Researcher: The target is an IS110-like transposase N-terminal domain-containing protein from Actinomycetes, possibly a single domain of it: MELFCGIDWATSHHDVAVVDADGRVVARGRVDNDAAGFAQLLTLLAEVGDSAEHPIPVGIETDRGLWVGALRETGRAIYPINPLAASRYRARYALSGAKSDATDAVLLANIIRTDPDAHRRLPSTPS

The starting binder is a nanobody: EVQLLESGGGLVQPGGSLRLSCAASGFTISSHNMSWVRQAPGKGPEWVSGIFSIGGLTYYADSVKGRFTISRDNSKNTLYLQMNSLRAEDTAVYYCARDTATDGRLGFGYRGQGTLVTVSS

The two are predicted to dock like this:
């Protein structure tokens, strides 16, 4: 099953969503902004099928910081989505009549699901 | 009142070492993710290293991995950056920051005034 993860970065916690190839939400979660929250993210991904053979790619609205550094160490594709690009996708979803209850985490997952080649992929961290 | 005070910068030759300190007041550093960020002349800010509040896991930018070590002393409410094998490209003002998503994009809510590190022959 091809899956895509979006992480909406907030002040005290992060919202996480995983969508399948059709854009259906297969998992949601909220994790604290700490190491236990990062472990919870990895557990959530594993529960829906994340593995070293099929690492779930992540879209996140930043290219730096502790969480991006930690995510790069997991050996998965990381797509930083710049705010202007995210704003364009939000407008496109609004015009398409997409359900307004979609979270920013779902939006970010859908961006990398539908337009992976339009966004720079961060290189894997050398071991 | 939240305050972060960086110190320990200075002029050092390539291959040298420095230890930066960040004294925190107004909050407990063990309760927050903490990061070092640097800004070289004419460039934007660059995240250098971070440490999670719980668990104490540390992570580093590729440019400093293997040379820099982040640590903290909770009894002194102080964050450290041990910088070894310094290079000219490490020249920057170094800032200690709480690694928060203040506006959701940068992840660096509070930072101090910075301490200048100059690596030159």
């Amino acid at each position: 099953m091809e899956l895509f993860c979006g992480i909406d970065w907030a002040t005290s916690h992060h919202d996480v969503a995983v969508v399948d190839a059709d854009g259906r939400v297969v998992a949601r979660g909220r994790v604290d902004n700490d190491a236990a929250g990062f472990a919870q993210l990895l557990t959530l991904l594993a529960e829906v099928g994340d593995s070293a053979e099929h690492p779930i790619p992540v879209g996140i609205e930043t290219d730096r910081g502790l969480w991006v550094g930690a995510l790069r160490e997991t050996g998965r594709a990381i797509y930083p989505i710049n705010p202007l690009a995210a704003s364009r996708y939000r407008a496109r979803y609004a015009l398409s009549g997409a359900k307004s209850d979609a979270t920013d985490a779902v939006l970010l997952a859908n961006i990398i699901r539908t337009d992976p080649d339009a966004h720079r992929r961060l290189p894997s961290t050398p071991s | 009142e939240v305050q972060l005070l960086e110190s320990g910068g200075g002029l050092v030759q390539p291959g040298g070492s420095l230890r930066l300190s960040c004294a925190a007041s107004g909050f407990t550093i063990s309760s927050h993710n903490m990061s070092w960020v640097r800004q070289a002349p004419g460039k934007g800010p660059e995240w250098v290293s971070g440490i999670f509040s719980i668990g104490g896991l540390t992570y580093y930018a590729d440019s400093v991995k293997g040379r820099f070590t982040i640590s903290r002393d909770n009894s002194k409410n102080t964050l450290y950056l041990q910088m070894n094998s310094l290079r000219a490209e490490d020249t920057a003002v170094y800032y200690c920051a709480r690694d928060t998503a203040t506006d959701g994009r940068l992840g660096f809510g509070y930072r101090g005034q910075g301490t200048l590190v100059t690596v030159s022959s």

Where is the site?

Modeller: It includes the target's helical Ala35, Phe38, Leu66, Trp67 and Ala70, strand residue Trp9, and loop residues Asn33, Asp34, Arg64 and Gly65. Numbering is sequential along each chain, without an antibody scheme. All structures and binding effects here are computed and would need experimental confirmation.

Researcher: The first trial puts valine in place of Ala101, in the binder's CDR3. What does alanine touch, and what happens?

Modeller: Its contacts are unknown, since the starting design cannot be placed reliably. The swap is predicted to boost binding and enters the parent sequence, on which the next trial builds. Valine rests against target Trp9, probably offering that ring more nonpolar surface.

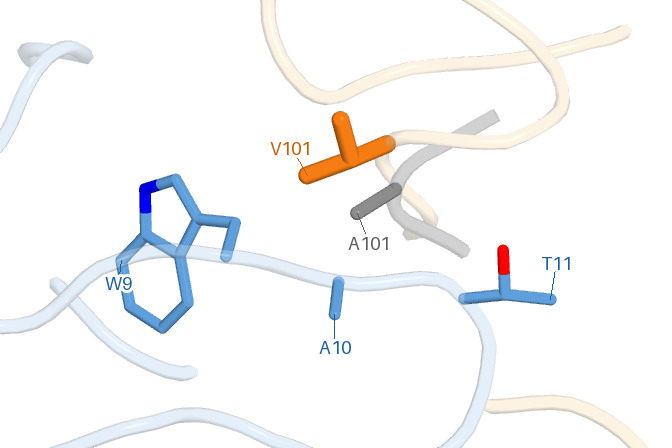
Valine (orange) in place of Ala101 (gray), with target Trp9, Ala10 and Thr11 (blue). Dashes in these pictures mark polar contacts in a single prediction; the text counts only contacts that most of the models share.

Researcher: Binder Asp99, also in CDR3, touches target Leu66 and hydrogen-bonds to its backbone. What about isoleucine in its place?

Modeller: That is expected to reduce affinity sharply, and no dependable pose emerges. Isoleucine's side chain cannot hydrogen-bond, which may leave the target backbone without a partner.

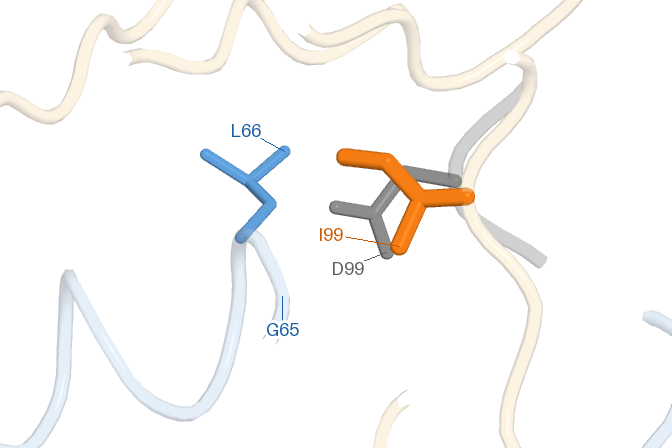
Isoleucine in place of Asp99, overlaid on the parent pose by target Gly65 and Leu66.

Researcher: And asparagine in place of Ser35, with serine in place of Phe108?

Modeller: Ser35 in CDR1 grazes target Leu66, while Phe108 in CDR3 lies against target Arg64 and Gly65. Together the swaps are predicted to diminish binding, leaving the placement uncertain. Crowding at 35 or loss of the ring at 108 could be responsible.

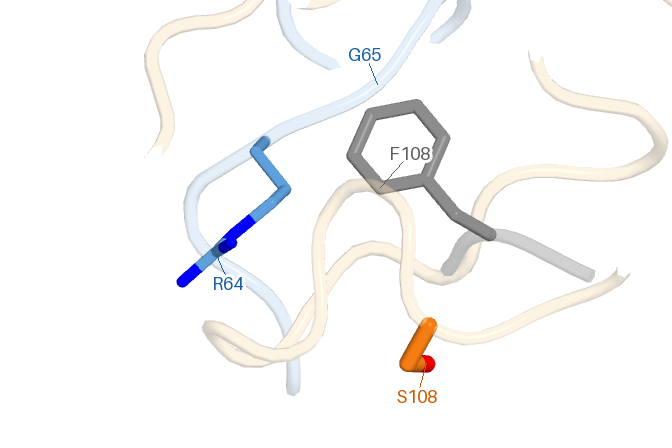
Serine in place of Phe108, overlaid on the parent pose by target Arg64 and Gly65.

Researcher: Phe52 in CDR2 nestles among target Asp34, Ala35, Phe38, Leu66, Trp67 and Ala70. How does methionine fare in its place?

Modeller: A large reduction in affinity is expected, with no reliable pose. Methionine is hydrophobic too, but its flexible chain probably cannot fill this pocket as a flat ring does.

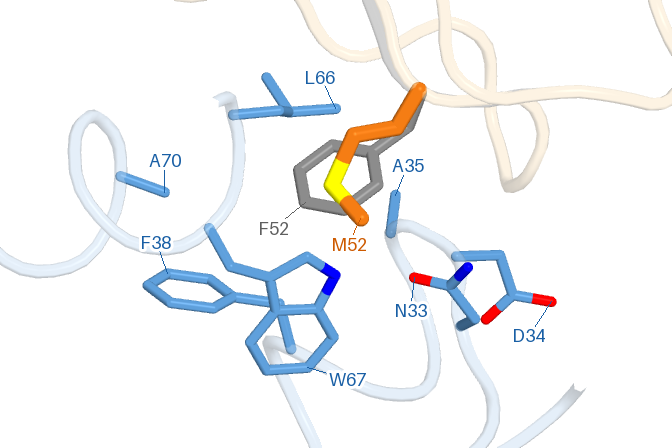
Methionine in place of Phe52, overlaid on the parent pose by target Phe38, Leu66 and Trp67.

Researcher: What about histidine in place of Phe52, in that same pocket?

Modeller: It is predicted to diminish binding greatly, and its contacts are unresolved. Its ring is smaller and more polar, likely a poor match for these mostly nonpolar surroundings.

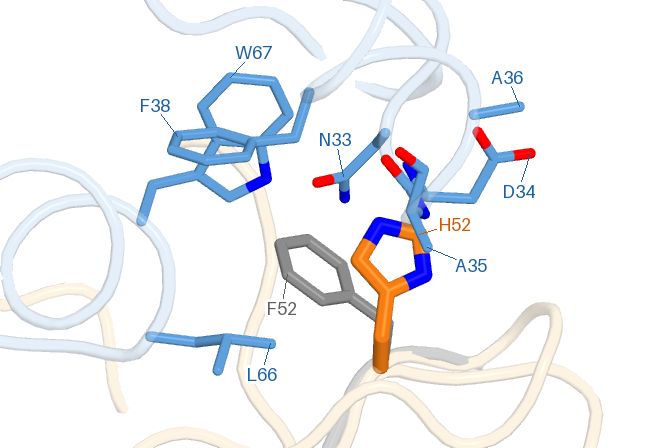
Histidine in place of Phe52, overlaid on the parent pose by target Ala35, Phe38 and Trp67.

Researcher: And asparagine in place of Phe52?

Modeller: This too is expected to reduce affinity steeply, without a settled pose. A short amide presumably leaves the pocket underfilled and is costly to remove from water.

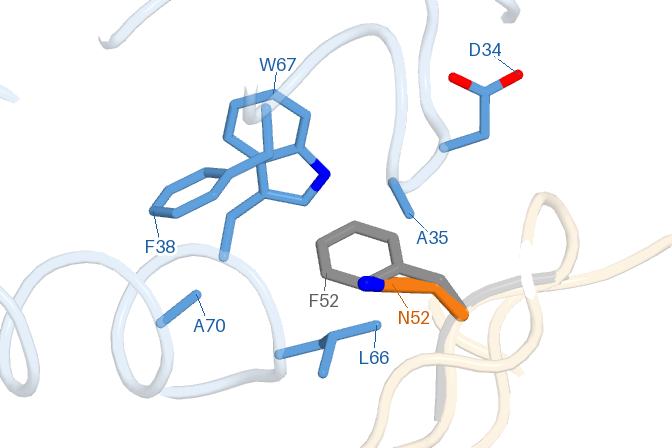
Asparagine in place of Phe52, overlaid on the parent pose by target Phe38, Leu66 and Ala70.

Researcher: Ile54 in CDR2 leans on target Asp34. What does glycine do in its place?

Modeller: It is predicted to boost binding greatly and joins the parent sequence. Glycine makes no lasting target contact, so contacts alone don't explain the gain. Perhaps it eases the loop's turn or removes a greasy group from beside a charge.

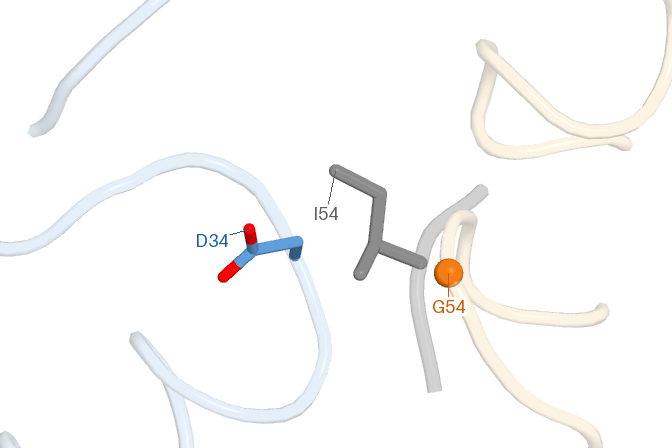
Glycine in place of Ile54, with target Asp34.

Researcher: The binder's Asn33, in CDR1, hydrogen-bonds to the target's own Asn33 and touches its Leu66. What about methionine in place of binder Asn33?

Modeller: Expected affinity is much reduced, and the binder has no trustworthy placement. Methionine probably cannot replace the amide's hydrogen bonding.

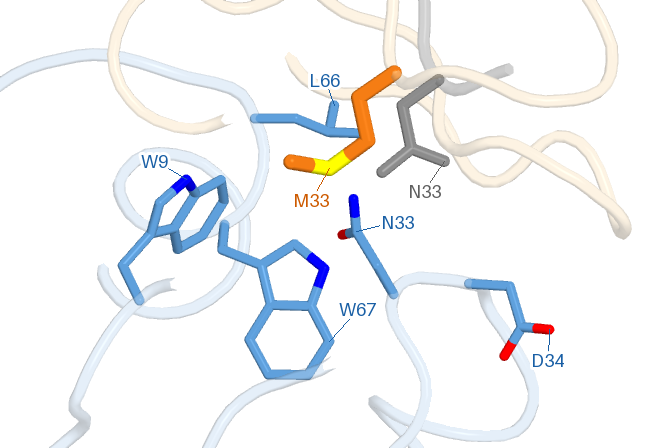
Methionine in place of binder Asn33, with target Trp9, Asn33 and Leu66.

Researcher: And serine in place of that same binder Asn33?

Modeller: Serine is predicted to diminish binding. It hydrogen-bonds to the backbone of target Asn33 but no longer touches Leu66, suggesting that reach matters alongside polarity.

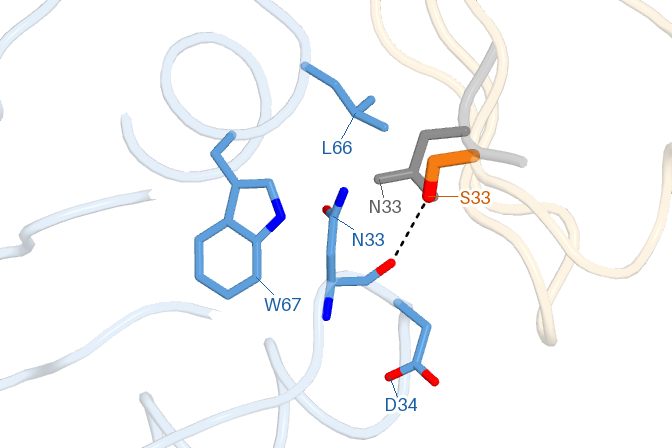
Serine in place of binder Asn33, with target Asn33, Asp34 and Leu66.

Researcher: What about methionine in place of Leu106 and aspartate in place of Gly109, both in CDR3?

Modeller: Leu106 contacts target Arg64, while Gly109 has no consistent target partner. The pair is expected to enhance affinity, and both enter the parent sequence. Met106 lies against target Trp9 and Trp67, whereas Asp109 still lacks a steady contact. A pliable, sulfur-bearing chain plausibly suits those rings, though neither swap can be credited alone.

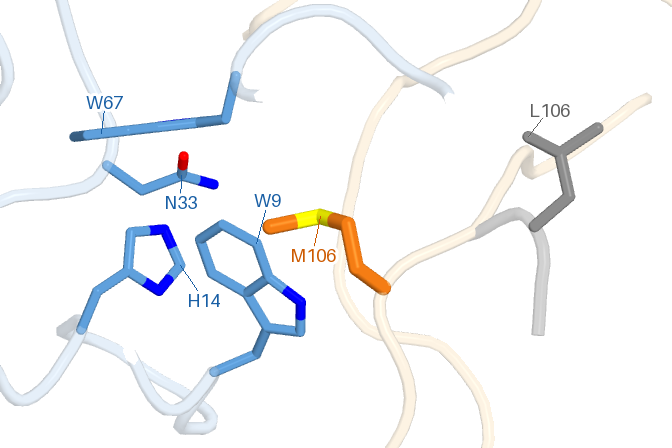
Methionine in place of Leu106, with the old binder overlaid on the new pose by target Trp9 and Trp67.

Researcher: This trial puts leucine in place of Ser53 and tryptophan in place of Tyr59, in CDR2. What follows?

Modeller: Ser53 shares a backbone-to-backbone hydrogen bond with target Ala35, and Tyr59 covers target Leu66, Gly69, Ala70 and Glu73. The combination is predicted to diminish binding severely. Trp59 keeps the same neighbours, while Leu53 touches target Asp34 and loses the bond. That loss or tryptophan's bulk may be to blame.

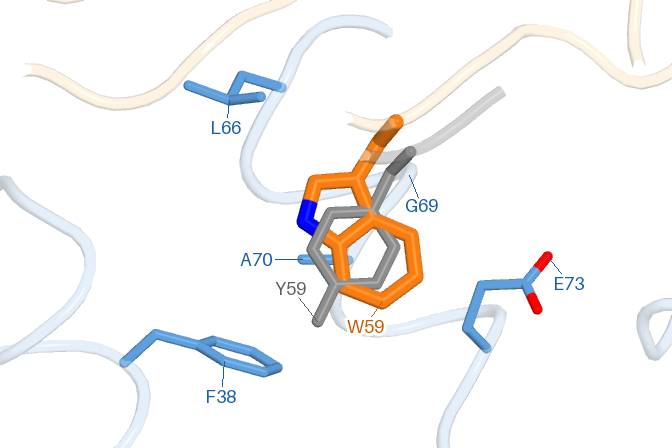
Tryptophan in place of Tyr59, with target Leu66, Gly69, Ala70 and Glu73.

Researcher: How about tyrosine in place of binder Phe108, which sits against target Arg64 and Gly65?

Modeller: That is expected to reduce affinity. Tyrosine keeps both contacts and adds a hydrogen bond to the Gly65 backbone, but the binder's framework Pro45 loses its backbone bond to target Arg64. Accommodating the hydroxyl may cost more than it returns.

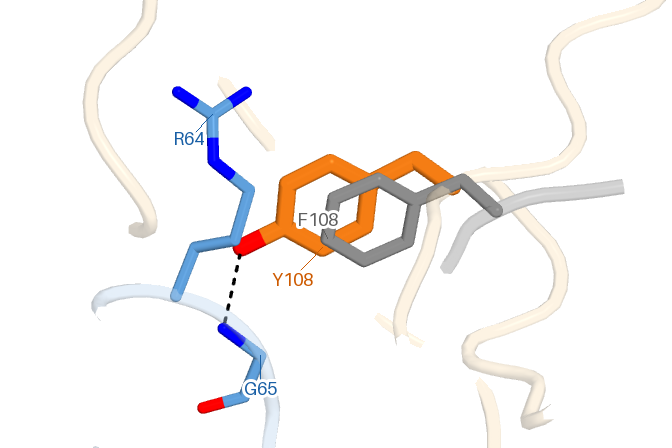
Tyrosine in place of Phe108, with target Arg64 and Gly65.

Researcher: And tryptophan in place of binder Ser35, which only brushes target Leu66?

Modeller: Predicted binding is greatly diminished, with no convincing pose. There is probably too little room for so large a side chain.

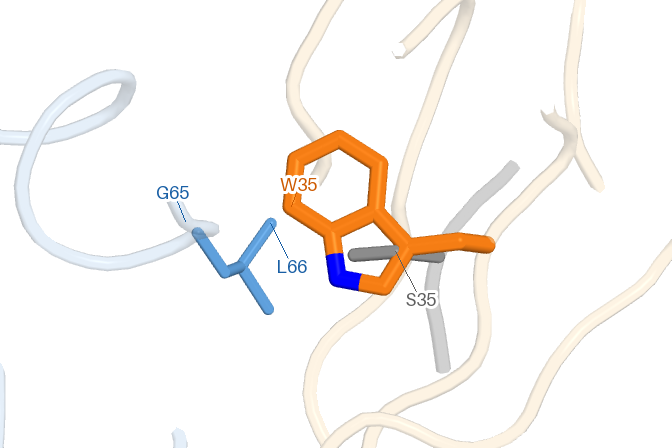
Tryptophan in place of Ser35, with target Gly65 and Leu66.

Researcher: Binder Asp99 still hydrogen-bonds to the backbone of target Leu66. What does leucine do in its place?

Modeller: It is expected to reduce affinity heavily, and no clear arrangement emerges. As with isoleucine, nonpolar bulk seems unable to substitute for that bond.

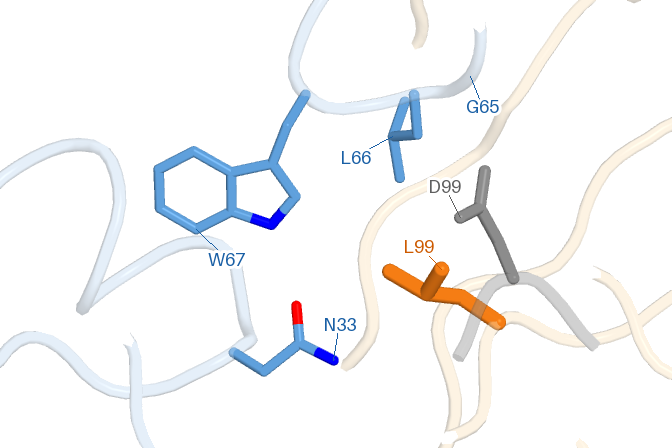
Leucine in place of Asp99, overlaid on the parent pose by target Gly65, Leu66 and Trp67.

Researcher: What about tyrosine in place of Phe52, with phenylalanine in place of Arg105?

Modeller: Binder Phe52 fills the pocket by target Phe38 and Trp67, and Arg105 in CDR3 rests on target Pro83. These swaps are predicted to diminish binding sharply, leaving no reliable contacts to inspect. A buried hydroxyl at 52 would fit that position's sensitivity, but the effects cannot be separated.

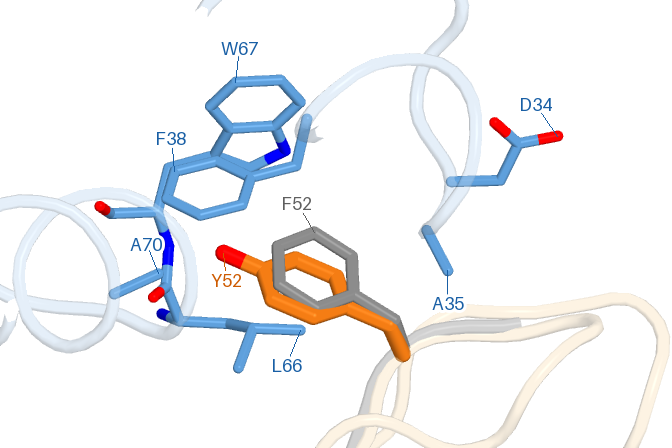
Tyrosine in place of Phe52, overlaid on the parent pose by target Phe38, Leu66 and Trp67.

Researcher: And glutamine in place of binder Arg105, at that contact with target Pro83?

Modeller: Expected affinity is essentially unchanged, and the parent sequence keeps arginine. Glutamine only skims Pro83, suggesting that this contact contributes little.

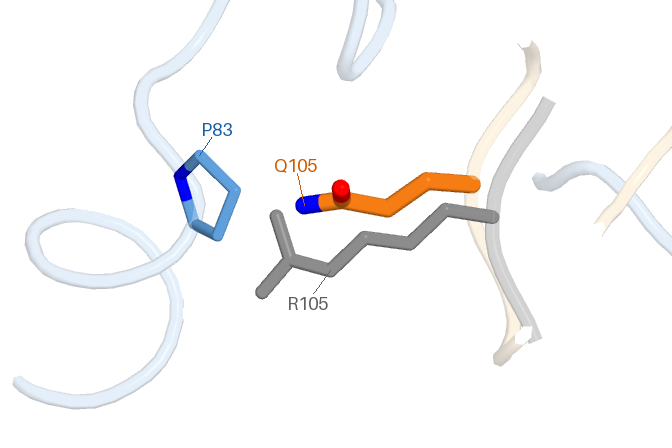
Glutamine in place of Arg105, with target Pro83.

Researcher: Which design ranks best overall?

Modeller: The one carrying Gly54, Val101, Met106 and Asp109: EVQLLESGGGLVQPGGSLRLSCAASGFTISSHNMSWVRQAPGKGPEWVSGIFSGGGLTYYADSVKGRFTISRDNSKNTLYLQMNSLRAEDTAVYYCARDTVTDGRMGFDYRGQGTLVTVSS

Together these swaps are predicted to boost binding greatly over the start, with moderate confidence in the modelled interface.

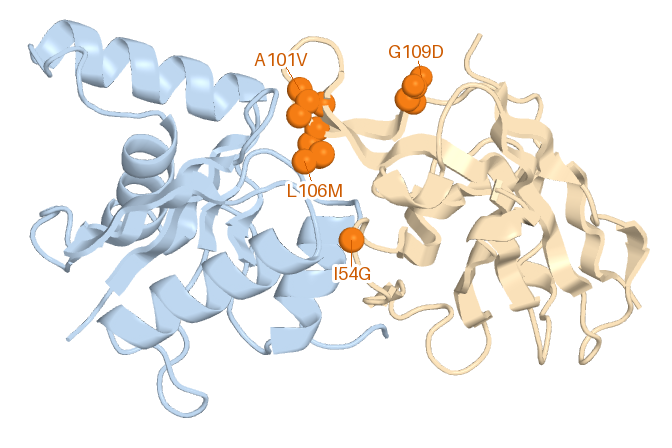
The final complex, with the target pale blue, the binder pale orange and side chains differing from the start as orange spheres.

Researcher: What does this target want from a binder?

Modeller: The predictions favor phenylalanine at binder position 52 for the nonpolar pocket, supported by hydrogen bonds from binder Asn33 and Asp99. They favor glycine at 54, valine at 101 against target Trp9, and Met106, paired with Asp109, reaching the target's tryptophans. Binder Ser53, Tyr59 and Phe108 seem worth keeping, although the first two change only together. Framework Trp47 adds packing, and binder Asp62 and Lys65 form modelled salt bridges with target Arg72 and Glu73 respectively, but no trial probes them.

The predictions argue against flexible or polar replacements at binder position 52, hydrophobic residues at 33 or 99, shortening 33 to serine, great bulk at 35, and an added hydroxyl at 108.